Substitutions in an antibody Fv against an Enterobacteriaceae stress response protein

The target, a stress response protein from Enterobacteriaceae: MQKKMTVDFANTMHDGASVSLRGNLISHKGEDRYVFRDKSGEINVVIPAAVFDGREVQPDQMINISGSLDKKSAPAVVRVTHLQK

The starting design, numbered sequentially along each chain: VH: DVQLQESGPSLVKPSQTLSLTCSVTGDSISGDSSSWIRKFPGNRLEYMGYVFDEILKKYNPSLKSRISITRDTSKNQYYLDLNSVTTEDTATYYCANGPLEYWGQGTLVTVSA VL: DIVLTQSPATLSVTPGNSVSLSCRASQSLDDYLHWYQQKSHESPRLLIKYVDELESGIPSRFRGRGRGTRFRLSINSVETEDFGMYFCQQADRMPFTFGGGTKLEIK

Here is the predicted structure of the unmutated complex.
Amino acid sequence: MQKKMTVDFANTMHDGASVSLRGNLISHKGEDRYVFRDKSGEINVVIPAAVFDGREVQPDQMINISGSLDKKSAPAVVRVTHLQK
Amino acid sequence: DVQLQESGPSLVKPSQTLSLTCSVTGDSISGDSSSWIRKFPGNRLEYMGYVFDEILKKYNPSLKSRISITRDTSKNQYYLDLNSVTTEDTATYYCANGPLEYWGQGTLVTVSA
Amino acid sequence: DIVLTQSPATLSVTPGNSVSLSCRASQSLDDYLHWYQQKSHESPRLLIKYVDELESGIPSRFRGRGRGTRFRLSINSVETEDFGMYFCQQADRMPFTFGGGTKLEIK
Repeated sequence: MQKKMTVDFANTMHDGASVSLRGNLISHKGEDRYVFRDKSGEINVVIPAAVFDGREVQPDQMINISGSLDKKSAPAVVRVTHLQK
Repeated sequence: DVQLQESGPSLVKPSQTLSLTCSVTGDSISGDSSSWIRKFPGNRLEYMGYVFDEILKKYNPSLKSRISITRDTSKNQYYLDLNSVTTEDTATYYCANGPLEYWGQGTLVTVSA
Repeated sequence: DIVLTQSPATLSVTPGNSVSLSCRASQSLDDYLHWYQQKSHESPRLLIKYVDELESGIPSRFRGRGRGTRFRLSINSVETEDFGMYFCQQADRMPFTFGGGTKLEIK
């Protein structure tokens, strides 16, 4: 079972690292790009429509996301492959 | 094998800027964050901050107005600048990768008049 | 800042015996606690990440336990190579902080 980490720690990890976070989607930047916030800070995430799988996520709903850290993007993002309410 | 090596002056006068270089061999720094840590006399460790790029960086608030961490990925090096030093900044300075898995050997910097 | 308090400050042990080192956090960390070993004239070495995950190459006699605010590092059957300083570190939020250390020394 993969342990959750904070945004602060995820930001220290290598490009391509697997990350698992718990927090909120607080902003939609357009297309599939969002701002994700946890107790430690904010990070940009890419969540394709297929990953939402028809579910709606409100800003005050805590969610778990996992995916890979992409530090080659500007700005760096987590490319989310799994989302759980 | 990844190796990190700190370099710079061992003695700095009060009010000057302490400048250190971390040289990395065995892997590229471009895909990882770069961290600095220091150890004071008496074995107290302090995390100073990390940098990936101009946007993705974060410093210890106790140092925020004085610290700058920068990178030159073409040289596979990153740097620490600490402004306005005092004798309280005397410490062994370590560079490390972002998650602190690989550390340099450390370099003692003494701040003395 | 999250304060980590390590105890005891010094622990004297005869090789072959087992020890337990304590780290207490001023705030809950869940599992975001790491352990480092630092021998004389060496750099810190990552031993255990996320409370209980042994870093590659670390002997199985090292074991981490804990959750929340209370964490322990155990060393079963201490060997002469194990003497030195041990630090806990929280990786929950910036600034990441370290404990004051426990010195493990020969009795």

All structures and binding outcomes here were computed rather than measured.

The first step changed heavy G to N at position 31, and predicted binding was about the same. Both residues hydrogen-bonded to target D15 backbone to backbone, which needs no particular side chain. The starting design remained the working design.

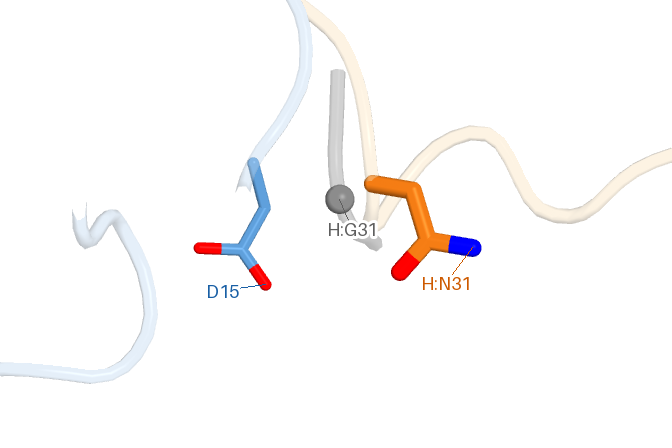
Heavy G to N at position 31 beside target D15, with the old side chain gray, the new one orange and target residues blue. Each close-up shows one of several predicted models, with close polar atoms joined by dashes; some don't hold up in repeat predictions, and the text doesn't count them.

Next, heavy G to N at position 31 was paired with light M to L at position 94. The pair was predicted to bind better, and both were carried forward. Light L94 kept methionine's backbone hydrogen bond and side-chain contact with target D8, while heavy N31 now also hydrogen-bonded to target K72. Since asparagine alone had changed little, leucine probably mattered, alone or in combination.

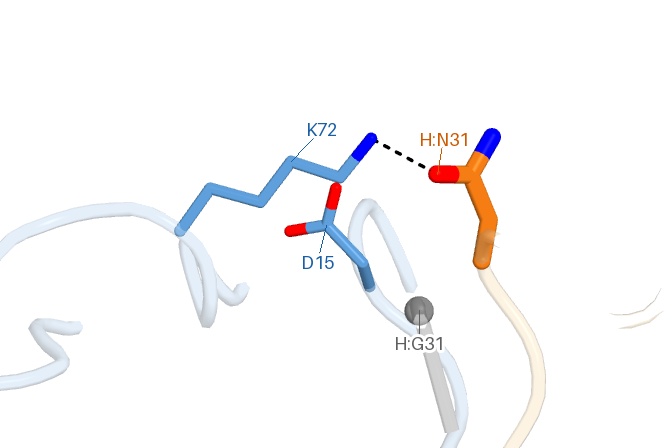
Heavy G to N at position 31, with target D15 and K72.

Light L to F at position 94 came out behind in the prediction. The backbone bond to target D8 survived, but the ring did not rest against that residue as leucine had. Leucine stayed.

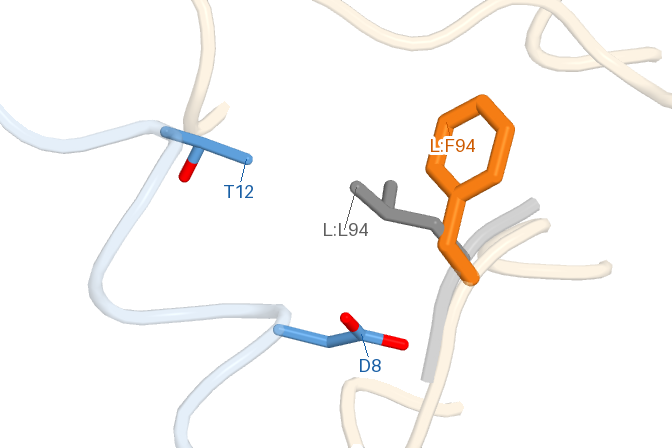
Light L to F at position 94, with target D8 and T12.

Heavy Y to Q at position 50, with light L to K at position 94, was predicted to bind far worse. The variant could not be placed reliably. Heavy Y50 had lain against target N11 and T12, and light L94 against D8, so flexible polar replacements may have weakened the hold on that helix.

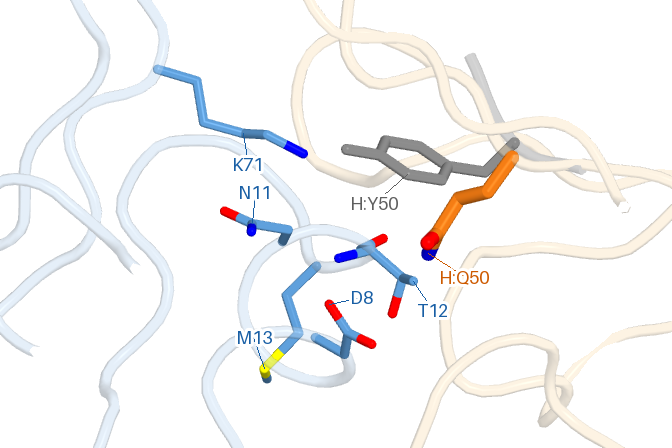
Heavy Y to Q at position 50, laid onto the earlier pose, with target D8, N11, T12, M13 and K71.

The following step took heavy F to K at position 52 and light L to Q at position 29. It fell far behind in the prediction, again without a trustworthy arrangement. Heavy F52 had contacted target D15, K71 and K72, whereas light L29 only grazed K39. A lysine among target lysines is a plausible culprit, though it was not tested alone.

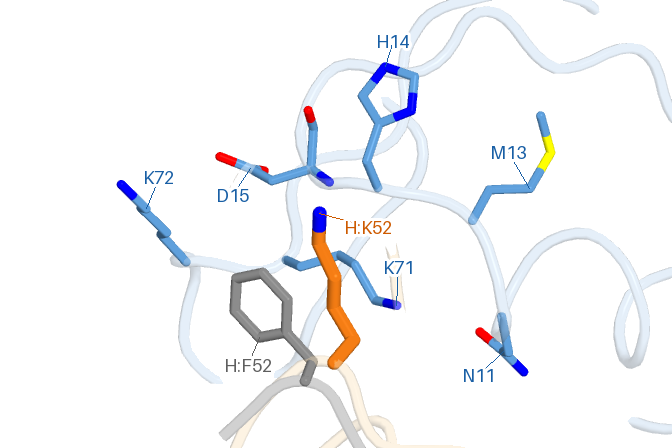
Heavy F to K at position 52, laid onto the earlier pose, with target N11, M13, H14, D15, K71 and K72.

With light Y to M at position 32, the design was predicted to bind far better. Tyrosine had touched target M5, T6 and K39; methionine kept M5 and reached F9. A flexible, nonpolar side chain seems to suit that hydrophobic pair. Methionine joined the working design.

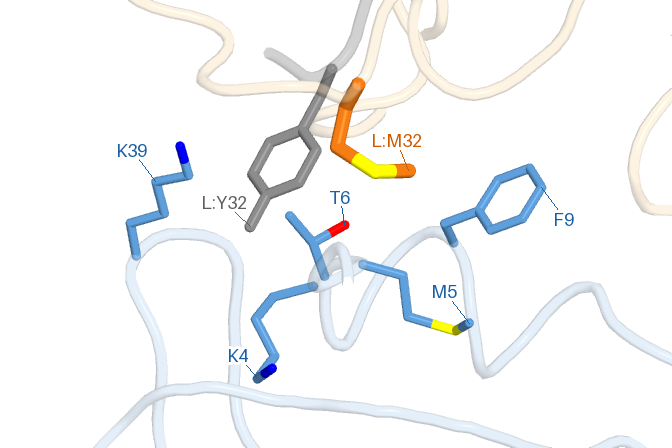
Light Y to M at position 32, with target K4, M5, T6, F9 and K39.

Heavy S to Y at position 33, together with light D to A at position 30, came out far behind in the prediction, its placement uncertain. Heavy S33 had hydrogen-bonded to target K71 and the T12 backbone, and light D30 had formed a salt bridge with K39. Tyrosine may have crowded the serine's site, and alanine could not pair with a charge.

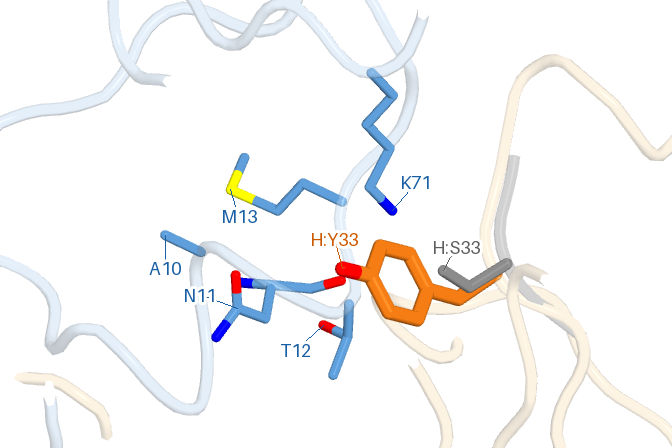
Heavy S to Y at position 33, laid onto the earlier pose, with target A10, N11, T12, M13 and K71.

Then came heavy K to Y at position 58 and light F to R at position 96. Predicted binding was far worse, and no dependable complex emerged. Heavy K58 had only brushed target D8, but light F96 had sat against F9 and T12, probably a poor place for a charge.

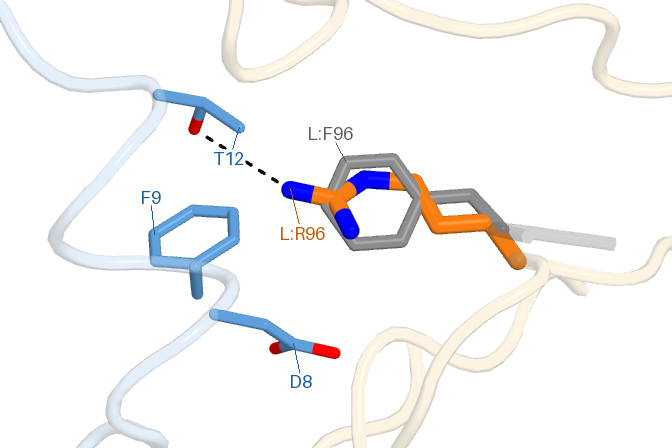
Light F to R at position 96, with target D8, F9 and T12.

Light L to F at position 94 returned, now alongside light M32, and came out about level in the prediction. It again lost the side-chain contact with target D8, but a salt bridge from heavy K58 to D8 appeared and may have compensated. Leucine was retained.

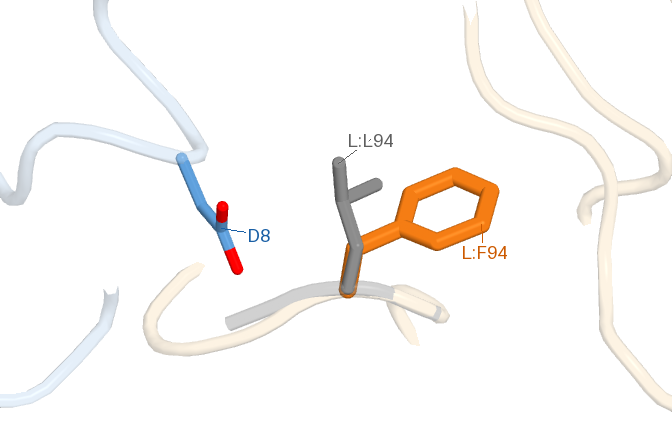
Light L to F at position 94, with target D8.

Heavy N to A at position 31, plus light L to R at position 29, was predicted to bind worse. Heavy A31 kept the backbone bond to target D15 but lost the hydrogen bond to K72. Light R29 found no steady partner, and neighboring light D30 lost its salt bridge to target K39, perhaps disturbed by the added positive charge.

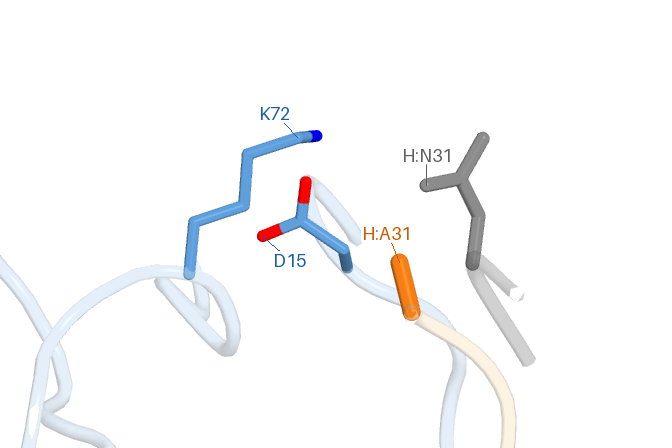
Heavy N to A at position 31, with target D15 and K72.

Changing heavy P to L at position 99 put the design far behind in the prediction. Leucine still met target F9 and added M13, so the contacts alone do not explain the drop. The larger side chain may have been awkward to accommodate.

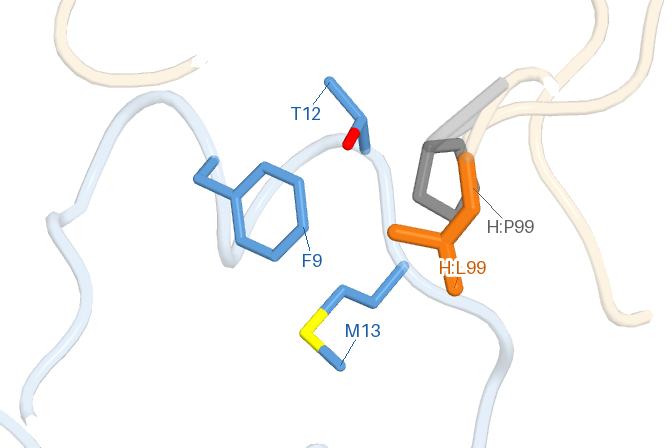
Heavy P to L at position 99, with target F9, T12 and M13.

Heavy D to N at position 32 and light E to V at position 53 left predicted binding essentially unchanged. The heavy residue's contact with target H14 loosened, and the light residue merely skimmed K3 either way. Neither charge seemed essential, and neither substitution was kept.

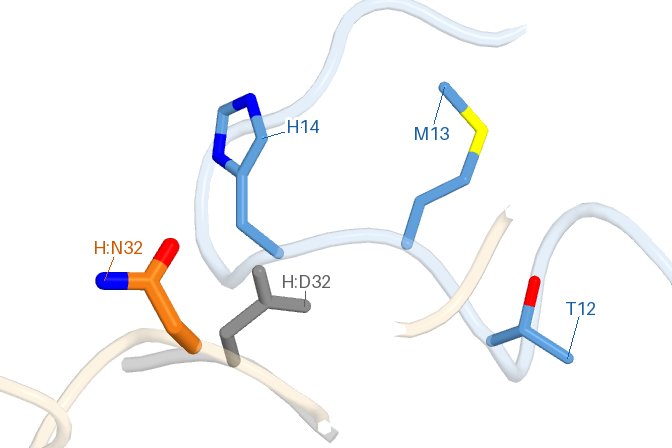
Heavy D to N at position 32, with target T12, M13 and H14.

Another step combined heavy F to L at position 52 with heavy G to N at position 98, and was predicted to bind far worse. Heavy L52 still met target K71, while heavy N98 brushed T12, M13 and H14. Elsewhere, contacts with target D8, N11 and T12 slipped. Either losing the ring or filling the space beside glycine could have unsettled the fit.

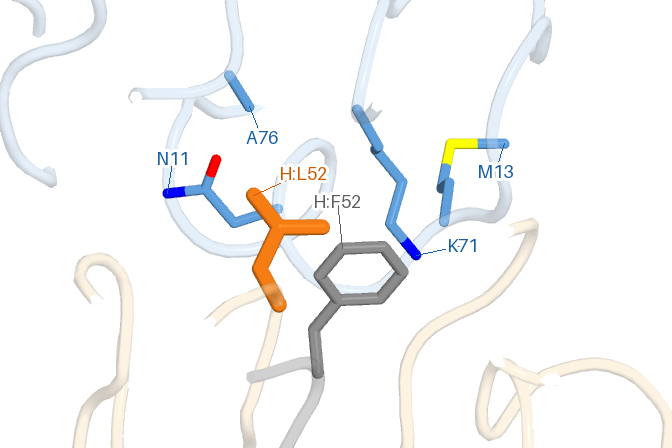
Heavy F to L at position 52, with target N11, M13, K71 and A76.

For heavy N to H at position 31, the prediction hardly moved. The backbone bond to target D15 persisted and the bond to K72 disappeared, suggesting that the latter contributed little. Asparagine stayed.

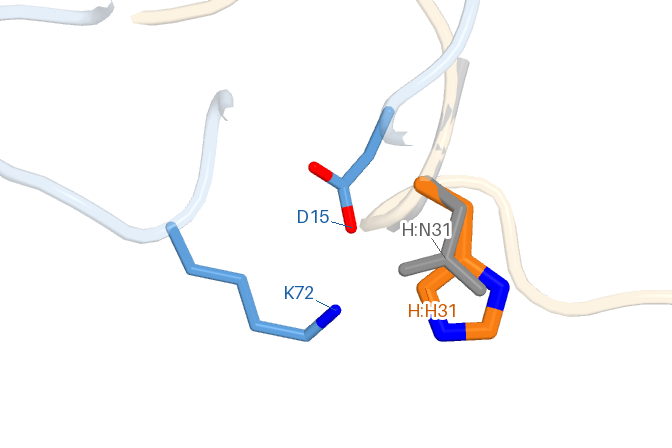
Heavy N to H at position 31, with target D15 and K72.

Heavy P to A at position 99, with light D to F at position 92, came out ahead in the prediction. Heavy A99 preserved the contact with target F9. Light F92 gave up the salt bridge to target K39 but still lay against that lysine, kept the backbone bond to T6 and added side-chain contact there. Heavy D32 also gained a hydrogen bond to the target H14 backbone. A ring may suit the nonpolar parts of threonine and lysine, though neither substitution was isolated. Both entered the working design.

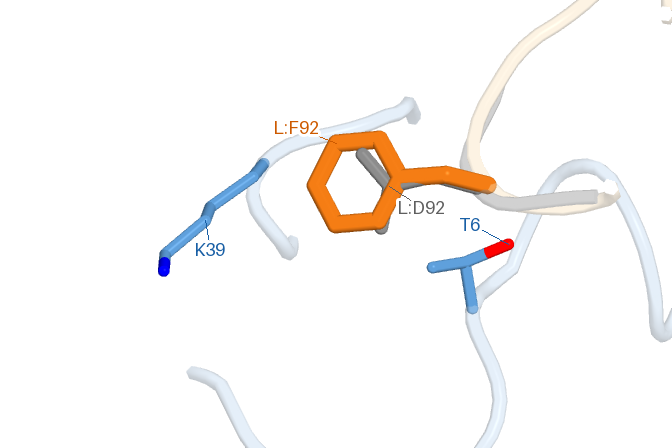
Light D to F at position 92, with target T6 and K39.

Heavy N to K at position 31, accompanied by light F to S at position 96, was predicted to bind far worse. Heavy K31 held target D15 but lost K72. Light S96 scarcely reached target F9, and heavy A99 lost its contact there too. Thinner cover over F9 is a likely cause, although a lysine near target K72 may also have hurt.

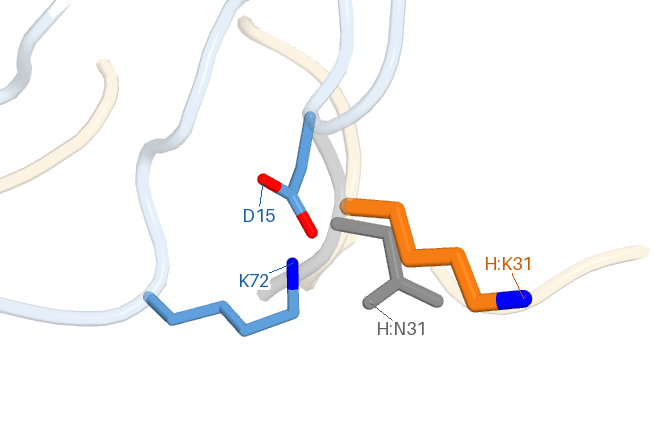
Heavy N to K at position 31, with target D15 and K72.

Light A to W at position 91 and light F to D at position 92 finished far behind in the prediction. The binder shifted, with light W91 meeting target Q61 and light D92 bonding to K85. Aspartate had been accommodated earlier, so the likelier cause was tryptophan overfilling the space beside target F9.

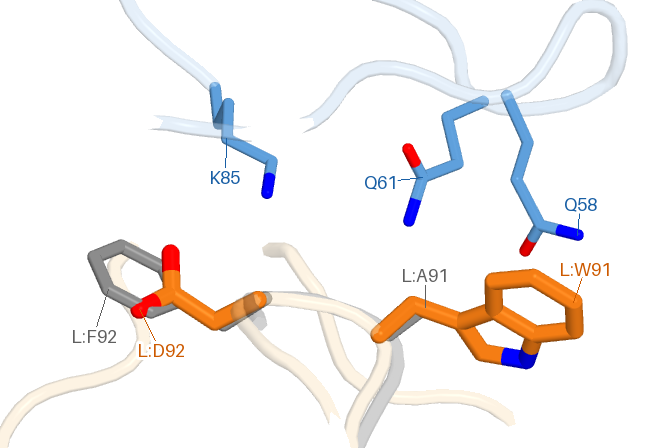
Light F to D at position 92 and A to W at position 91, the old binder laid onto the new pose, with target Q58, Q61 and K85.

Light Y to H at position 50, with light R to K at position 93, made little difference to predicted binding. Light H50 traded tyrosine's contacts with target K3, M5 and F9 for a backbone hydrogen bond to K3, and light K93 settled against S40. Gains and losses may have balanced, and neither substitution was kept.

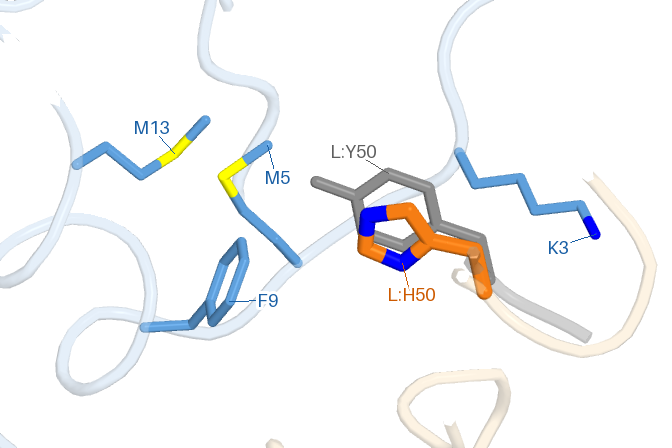
Light Y to H at position 50, with target K3, M5, F9 and M13.

The best design carried heavy N31 and A99 and light M32, F92 and L94. It had a confidently modelled interface and was predicted to bind far better than the start.

Its sequence: VH: DVQLQESGPSLVKPSQTLSLTCSVTGDSISNDSSSWIRKFPGNRLEYMGYVFDEILKKYNPSLKSRISITRDTSKNQYYLDLNSVTTEDTATYYCANGALEYWGQGTLVTVSA VL: DIVLTQSPATLSVTPGNSVSLSCRASQSLDDMLHWYQQKSHESPRLLIKYVDELESGIPSRFRGRGRGTRFRLSINSVETEDFGMYFCQQAFRLPFTFGGGTKLEIK

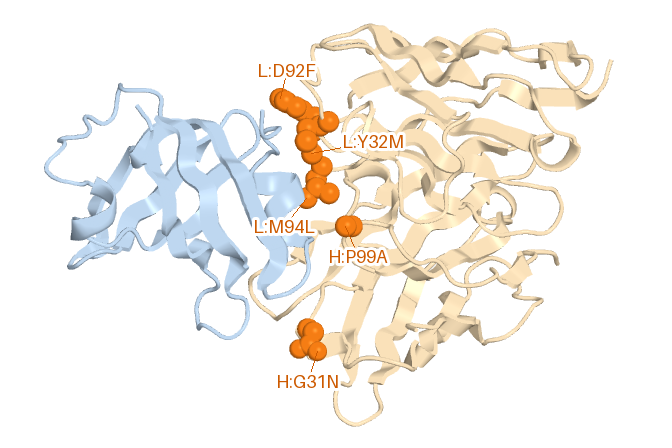
The final complex, with the target pale blue, the binder pale orange and side chains that differ from the start as orange spheres.

What the predictions favored for this target was a close nonpolar fit around its F9 and M5: flexible methionine at light 32, an aromatic ring at light 96, and small residues at light 91 and heavy 99. Light Y50 contributed too, but appeared replaceable. The favored design also placed light L94 against target D8, light F92 against T6 and K39, heavy Y50 against N11 and T12, and heavy F52 against K71.

Around that center, it used small, polar heavy S33 for target T12 and K71, acidic light D30 and D52 for K39 and K3, and backbone bonds from heavy 31 and light 92 and 94 to D15, T6 and D8.

The predictions argued against leucine at heavy 99 and, less certainly because those substitutions came in pairs, against bulk at light 91 or heavy 33 and 98, polar or charged residues at light 96, and giving up the rings at heavy 50 and 52.